User: A leucine lies among arginines and aromatic rings on the surface of my target, a putative PIN family toxin from the Terrabacteria group. I have an 89-residue minibinder for that patch.

Target: MLRVVIDPGVLVSARLSGRGAPGELLRRWLTGHIDIIVSPQLLGELDDVLARTKLRKWLTRAEAETYVEFLSDHATAIEDPPAEPGHTPDADDDYLVSLARVGRADVLVSGDSDLVELADPDPPVLTPRSLVELLDRIERP

Starting binder: KIEEIIEAVEKPYLNPEDDDDLDLVEPPEEFKKAADELEKELMKHKKKIDEEEFKQLKKIVYLFRYLPVKNYEETEKLIKEIIEVIKSA

Predicted starting complex, target first:
């Protein structure tokens, strides 16, 4: 089973629309086809984004809290590793790479060009669409 | 037995050509009631259900409540089948 770390922005998109590649990844997790790895820092960032008032037309506060709690309770939770700067051009995203390595993720999923364009990332970074396409090839032998 | 029903629920979502068929209308009231009953029966029988199957069923309940489904009528039938399996466990 593929182990993935998913960028909080992708997790927000997945819950707000339920459609497209982000929504499909969430469905693949909910149906047991991938294993999502989370940490307190990742969940905290997700919660902070979902708390923004501009999102209330999409999602109530209660629904946002339920989503974060559900991920906390049902995804594979690990502690954040020690800070390791210099993984990405944006220091605020370094923790995602560290989490993916320590969590032994097969893929880090992001739509952020700073992450997708990394040279020789470990683990590989895929867009949501690229991962859905990979999963389709694996599940269609 | 619960694993077989989980596979039946998952089958509509494993074929990407079917993603365009996701139901975009507001859920019927009967579907909402069926999803609520499923969670109620799942929690009622928590101790009789294998821990990993329980966790998977909680994910399925979340899917039914919060994400678009392909066909509300067919999914409602599956929800009722899952409820009966839980009650008979």

Reply: That leucine is the target's Leu30. The structures and the effect of every mutation are computed, not measured. Each mutant is compared with the baseline, the best design so far.

User: The binder's Gln56 hydrogen-bonds to the backbone of target Leu30. With threonine in place of Gln56, is predicted binding more or less avid?

Reply: Much less avid, and no reliable pose emerges. Threonine is probably too short to reach that backbone.

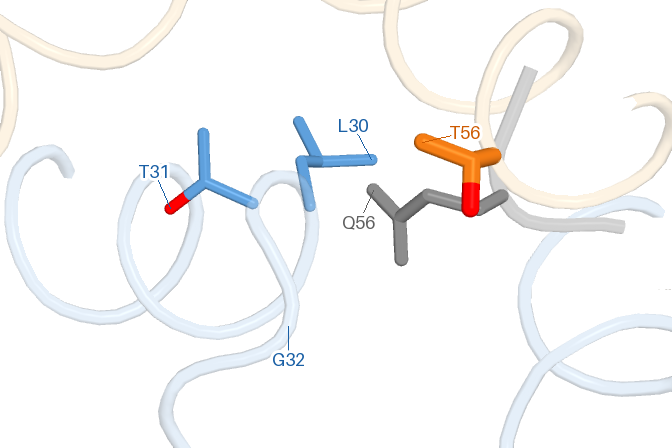
Threonine in place of Gln56 near Leu30 and Thr31, with the old side chain gray, the new one orange and target residues blue. These views use one predicted model apiece and draw its polar contacts as dashes; the description keeps to bonds found in a majority of the models.

User: Binder Leu22 grazes the target's Arg19 and Arg27, while Leu67 rests on its Leu26 and Leu30. Are phenylalanine in place of Leu22 and tyrosine in place of Leu67 deleterious?

Reply: Yes, severely so in the prediction, which finds no convincing complex. The rings may not fit where the leucines do, though either could be responsible.

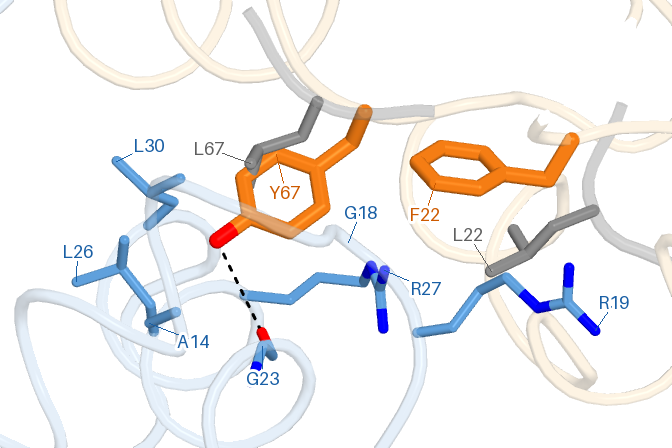
Phenylalanine in place of Leu22 and tyrosine in place of Leu67, near target Arg19, Leu26, Arg27 and Leu30.

User: Suppose we put asparagine in place of Lys58, which brushes target Phe70 and His74, and glutamate in place of Leu67. An upgrade?

Reply: No, a large predicted downgrade, with the pose left uncertain. A charge against the target's leucines is plausibly costly, but the asparagine may contribute.

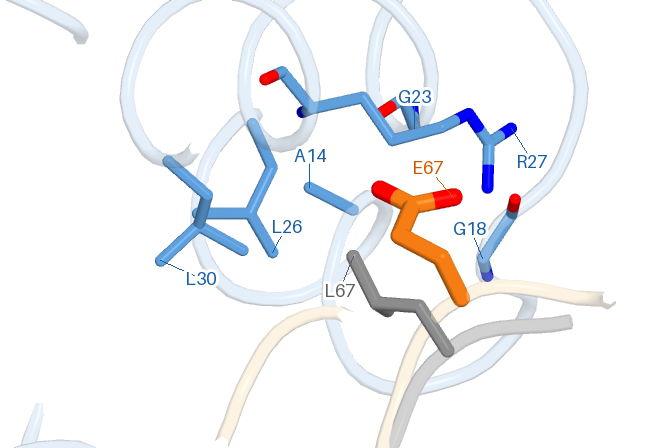
Glutamate in place of Leu67, overlaid on the earlier pose beside target Leu26 and Leu30.

User: Binder Glu10 touches target Thr31 and His33, and Leu14 also meets His33. Are threonine in place of Glu10 and serine in place of Leu14 likely to strengthen binding?

Reply: No, the pair is predicted to be neutral. Threonine keeps the Thr31 contact, and serine only skims the target's His33 and Glu139. This edge seems to tolerate smaller side chains.

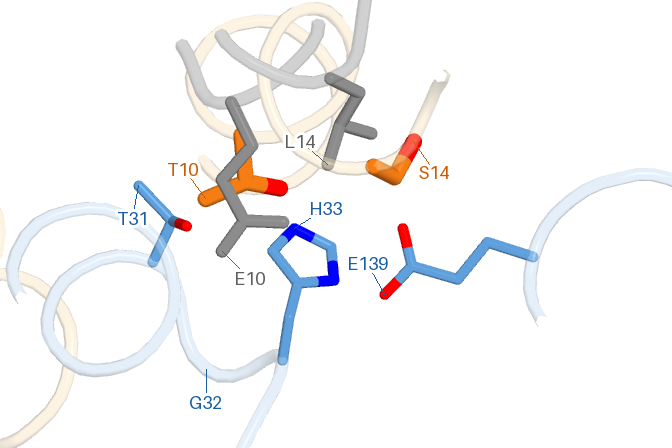
Threonine in place of Glu10 and serine in place of Leu14, near target Thr31, His33 and Glu139.

User: Take glutamine in place of that same Glu10, with lysine in place of Asp18, which has no lasting target contact. More or less avid?

Reply: Much more avid, by prediction, so both mutations enter the baseline. Gln10 packs on target Thr31 and hydrogen-bonds to its backbone. Binder Tyr13 also gains packing on Thr31 and a backbone hydrogen bond with target Arg28. An amide can donate a hydrogen bond where a carboxylate cannot, which may explain the gain. Lys18 makes no steady contact, but its share cannot be separated.

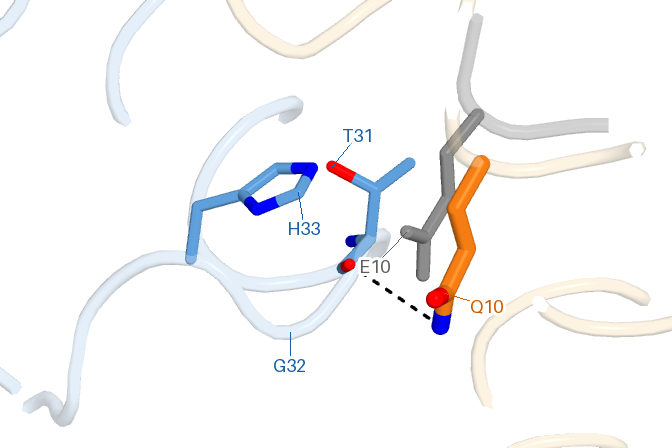
Glutamine in place of Glu10, beside target Thr31, Gly32 and His33.

User: Binder Pro16 now lies against target Glu24 and Arg28. Is it deleterious to have phenylalanine in place of Pro16 and glutamate in place of Gln56, the partner of Leu30's backbone?

Reply: Yes, predicted binding falls. Phe16 settles on target Arg27, Glu56 makes no stable contact, and Tyr13 loses its bond to Arg28. Glutamate, like threonine, lacks glutamine's amide donor, though losing the rigid proline could matter too.

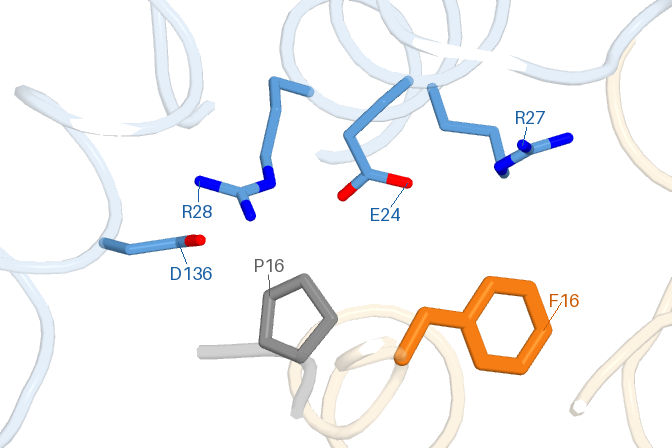
Phenylalanine in place of Pro16, near target Glu24, Arg27 and Arg28.

User: Binder Tyr66 leans on target Arg15. Pro68 packs on target Gly18 and Arg19, with a backbone hydrogen bond to Arg27. Would methionine in place of Tyr66 and valine in place of Pro68 be an upgrade?

Reply: No, a major downgrade in the model, and the binder shifts. Met66 touches target Arg15 and Leu26, but Val68 loses its hold. Binder Leu22 gains a backbone bond to Arg19, while Tyr13 and Pro16 lose their Arg28 contacts and Tyr13 leaves Thr31. The original ring and proline may together set the binder's position.

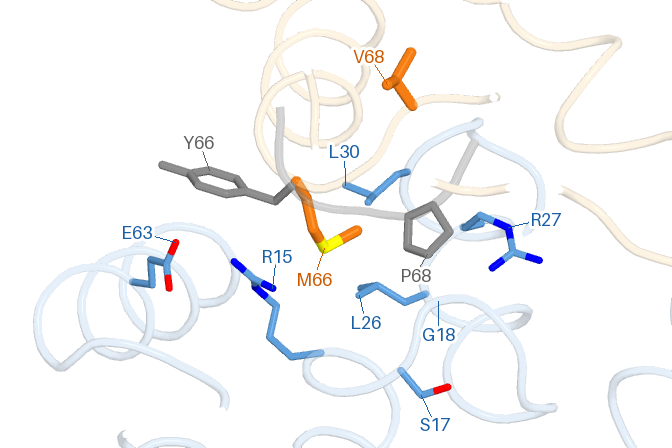
Methionine in place of Tyr66 and valine in place of Pro68, near target Arg15, Gly18, Leu26 and Arg27.

User: Binder Lys59 lies across target Trp29, Leu30 and Phe70. Is glutamate in place of Lys59 likely to strengthen binding?

Reply: No, it is expected to weaken it greatly, and no dependable pose remains. Lysine's long carbon chain and positive tip probably suit those aromatic rings, whereas glutamate is shorter and negative.

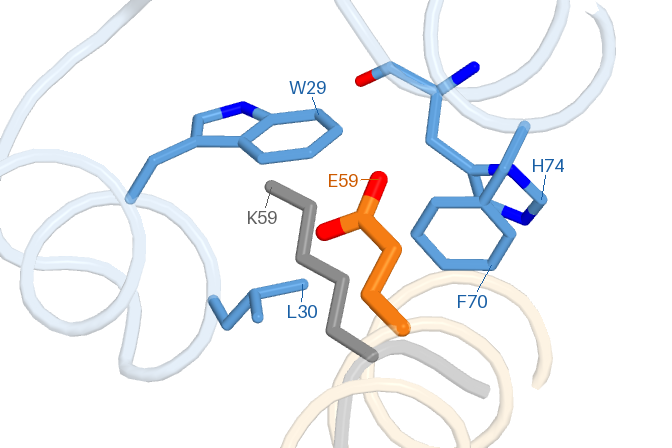
Glutamate in place of Lys59, overlaid on the earlier pose by target Trp29, Leu30 and Phe70.

User: What about leucine in place of Gln10, which bonds to target Thr31, plus asparagine in place of Pro16, by target Glu24 and Arg28? More or less avid?

Reply: Less avid, the model predicts. Leu10 packs on Thr31 without the hydrogen bond, and Asn16 merely grazes target Asp136 and Arg140. Binder Asp19 gains a bond to the backbone of target Gly20, but Tyr13 loses its bond to Arg28. Either mutation could be loosening this edge.

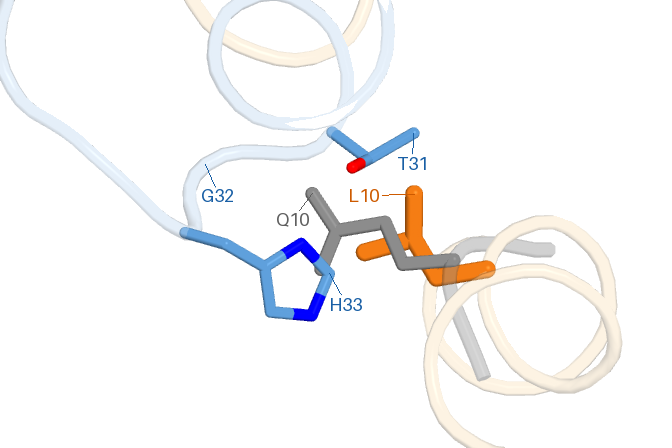
Leucine in place of Gln10, beside target Thr31 and His33.

User: Binder Asn15 lightly touches target Arg28 and the chain's end, around Glu139. Is serine in place of Asn15 deleterious alongside proline in place of Lys59, on the aromatic patch?

Reply: Yes, the predicted loss is large, with no trustworthy pose. Proline removes the long side chain and may distort the helix. The serine's own effect is unknown.

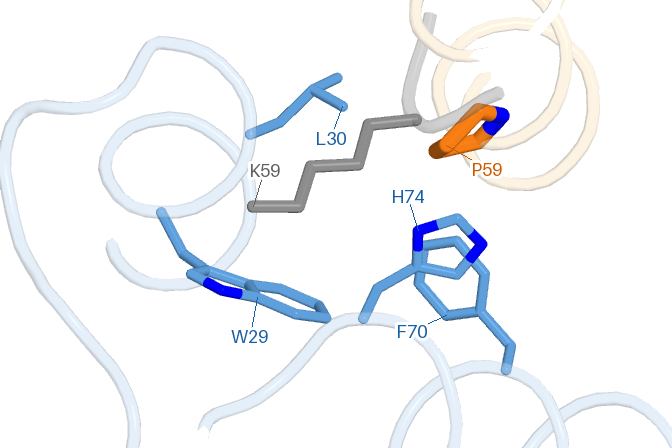
Proline in place of Lys59, near target Trp29, Leu30 and Phe70.

User: Binder Tyr62 hydrogen-bonds to target Arg15 and packs on its Leu30, Tyr67 and Phe70. Suppose we use leucine in place of Tyr62, with tyrosine in place of Pro16, by Arg28. An upgrade?

Reply: No, a steep predicted downgrade, without a settled complex. Leucine has neither ring nor hydroxyl, a plausible cause, although this mutant cannot separate the two mutations.

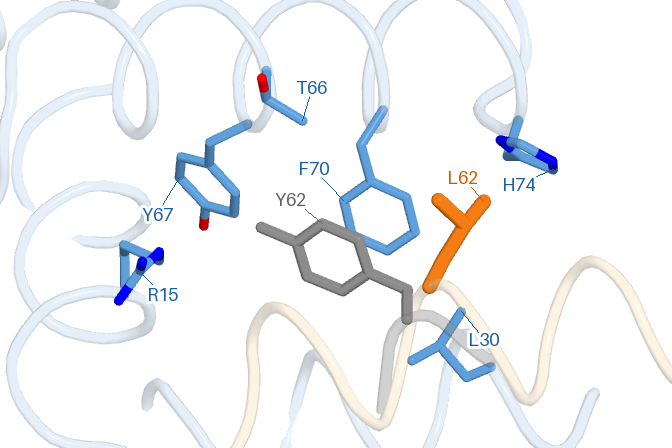
Leucine in place of Tyr62, among target Arg15, Leu30, Tyr67 and Phe70.

User: Is leucine in place of Gln10, the partner of target Thr31, likely to strengthen binding by itself?

Reply: No, it is predicted to weaken it. Leu10 hardly reaches Thr31 and cannot bond through its side chain. That supports a real role for the glutamine's amide.

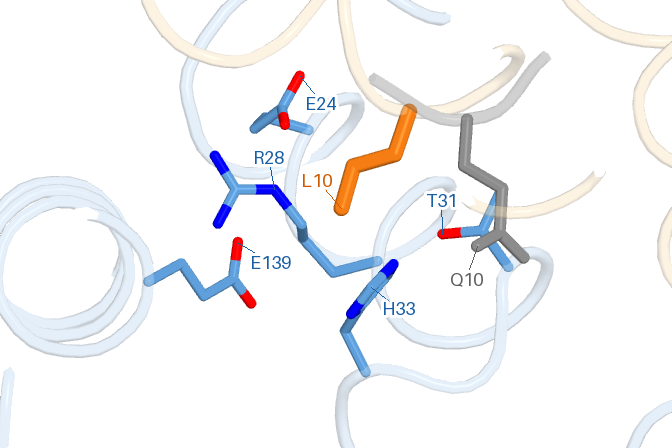
Leucine in place of Gln10, with the old binder overlaid on the new pose near target Thr31 and His33.

User: Binder Leu14 rests on target His33 and Glu139. With phenylalanine in place of Leu14 and glycine in place of Tyr62, the ring beside Arg15, is the mutant more or less avid?

Reply: Far less avid in the prediction, with no clear docking. Glycine strips away all of the tyrosine's packing and may destabilize the helix, so little can be inferred about the phenylalanine.

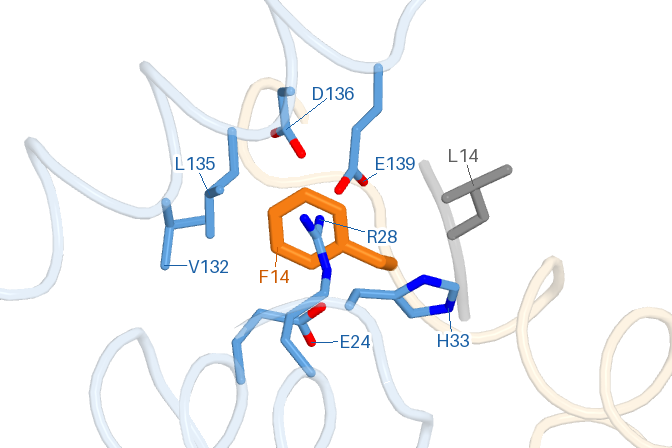
Phenylalanine in place of Leu14, overlaid on the earlier pose near target His33 and Glu139.

User: Is leucine in place of Tyr62 deleterious alone, at that spot between target Arg15 and Phe70?

Reply: Yes, it suffices for a large predicted loss and an unresolved pose. Being hydrophobic is apparently not enough here. The ring, the hydroxyl or both seem necessary.

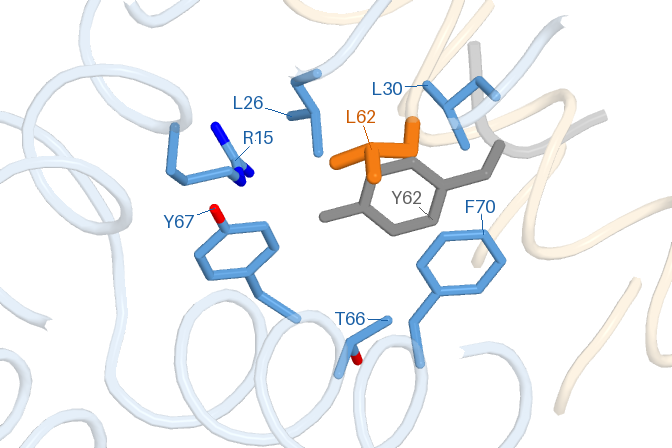
Leucine in place of Tyr62, near target Arg15, Leu30, Tyr67 and Phe70.

User: Ile83, in the binder's fourth helix, makes no steady target contact. Would tyrosine in place of Ile83 be an upgrade?

Reply: No, a predicted downgrade. The tyrosine stays off the target too. Binder Leu67 gains packing on Leu30 while Pro16 loses it on Arg28, but these contacts do not clearly explain the result. The binder's own packing may be disturbed.

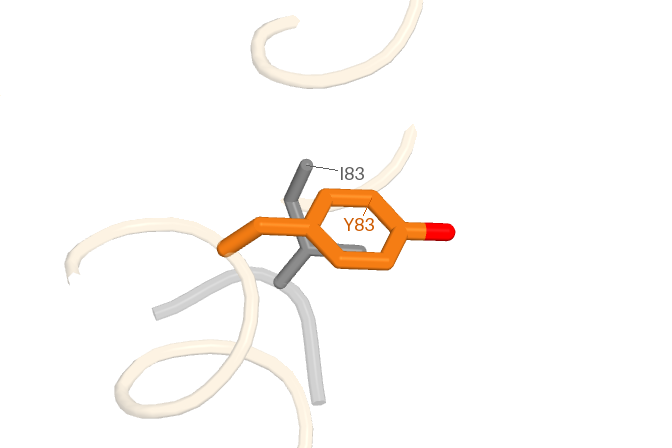
Tyrosine in place of Ile83, with no target residue close enough to show.

User: Binder Leu63 sits against target Arg27 and Leu30. Is asparagine in place of Leu63 likely to strengthen binding?

Reply: No, predicted binding drops sharply and the pose becomes unreliable. Asparagine is similar in size but polar, so it probably makes a poor cover for Leu30.

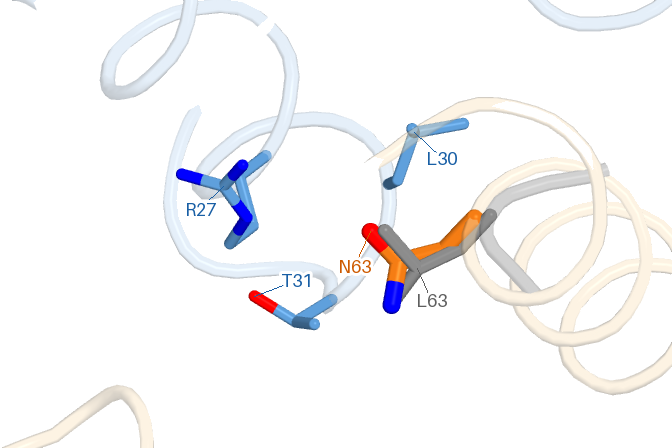
Asparagine in place of Leu63, beside target Arg27, Leu30 and Thr31.

User: Lys59 and Tyr62 both touch target Leu30 and Phe70. With glutamate in place of Lys59 and histidine in place of Tyr62, is binding more or less avid?

Reply: Much less avid, as modelled, with no credible pose. The glutamate alone already does that, so histidine cannot be judged, except that it offers no rescue.

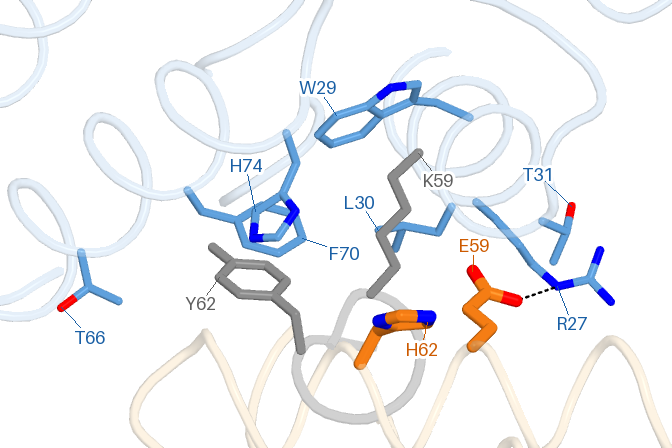
Glutamate in place of Lys59 and histidine in place of Tyr62, near target Trp29, Leu30 and Phe70.

User: Glu26, in a binder loop, forms a salt bridge with target Arg19. Is aspartate in place of Glu26 deleterious?

Reply: No, it is predicted to be advantageous, and it joins the baseline. The salt bridge persists, so the contacts alone do not explain the gain. A shorter side chain may hold the charge with less flexibility.

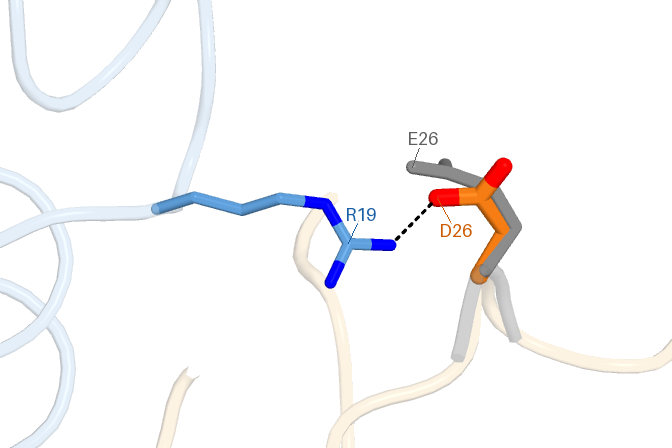
Aspartate in place of Glu26, beside target Arg19.

User: Suppose we put tyrosine in place of Leu14, on target His33 and Glu139, and glycine in place of Glu17, which has no regular target contact. An upgrade?

Reply: No, a predicted downgrade. Tyr14 keeps both contacts and adds a hydrogen bond to the backbone of Glu139, while Gly17 brushes target Asp136. However, Tyr13 loses its bond to Arg28. The bulkier ring or a looser loop might displace it.

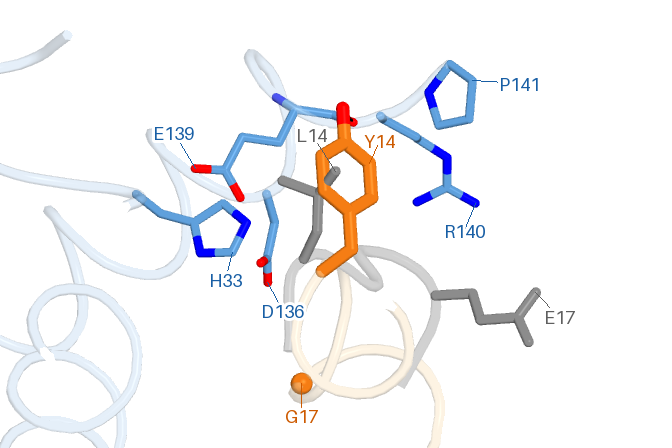
Tyrosine in place of Leu14 and glycine in place of Glu17, near target His33, Asp136 and Glu139.

User: Which design is best overall, and what does this target want?

Reply: The best carries Gln10, Lys18 and Asp26. It is predicted to bind far better than the start, with a confidently modelled interface.

Final binder: KIEEIIEAVQKPYLNPEKDDDLDLVDPPEEFKKAADELEKELMKHKKKIDEEEFKQLKKIVYLFRYLPVKNYEETEKLIKEIIEVIKSA

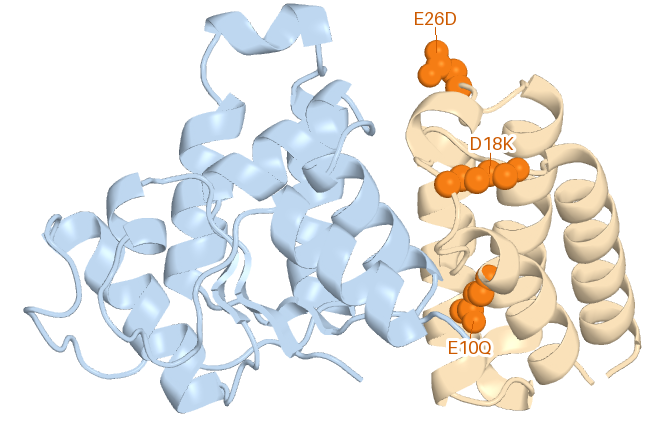
The final complex, with the target pale blue, the binder pale orange and side chains that differ from the start as orange spheres.

The predictions favor keeping the binder's third helix wrapped around target Leu30. That means long, positive Lys59 across Trp29 and Phe70, aromatic Tyr62 reaching Arg15, and nonpolar Leu63 on Leu30 itself. Gln56 is also worth keeping, although its hydrogen bond is not evident in the final model. Binder Tyr66, Leu67 and Pro68 extend the interface, and Pro16 lies near its edge. Their replacements all fare worse, but only in paired mutations.

Around that core, the predictions favor an amide at binder position 10 for the backbone of target Thr31, Tyr13 seated by Arg27 and Arg28, and a short acid at position 26 facing Arg19. They disfavor an acid at 59, leucine at 10 or 62, a polar side chain at 63, and a bulky ring at 83, even though that position lies away from the target.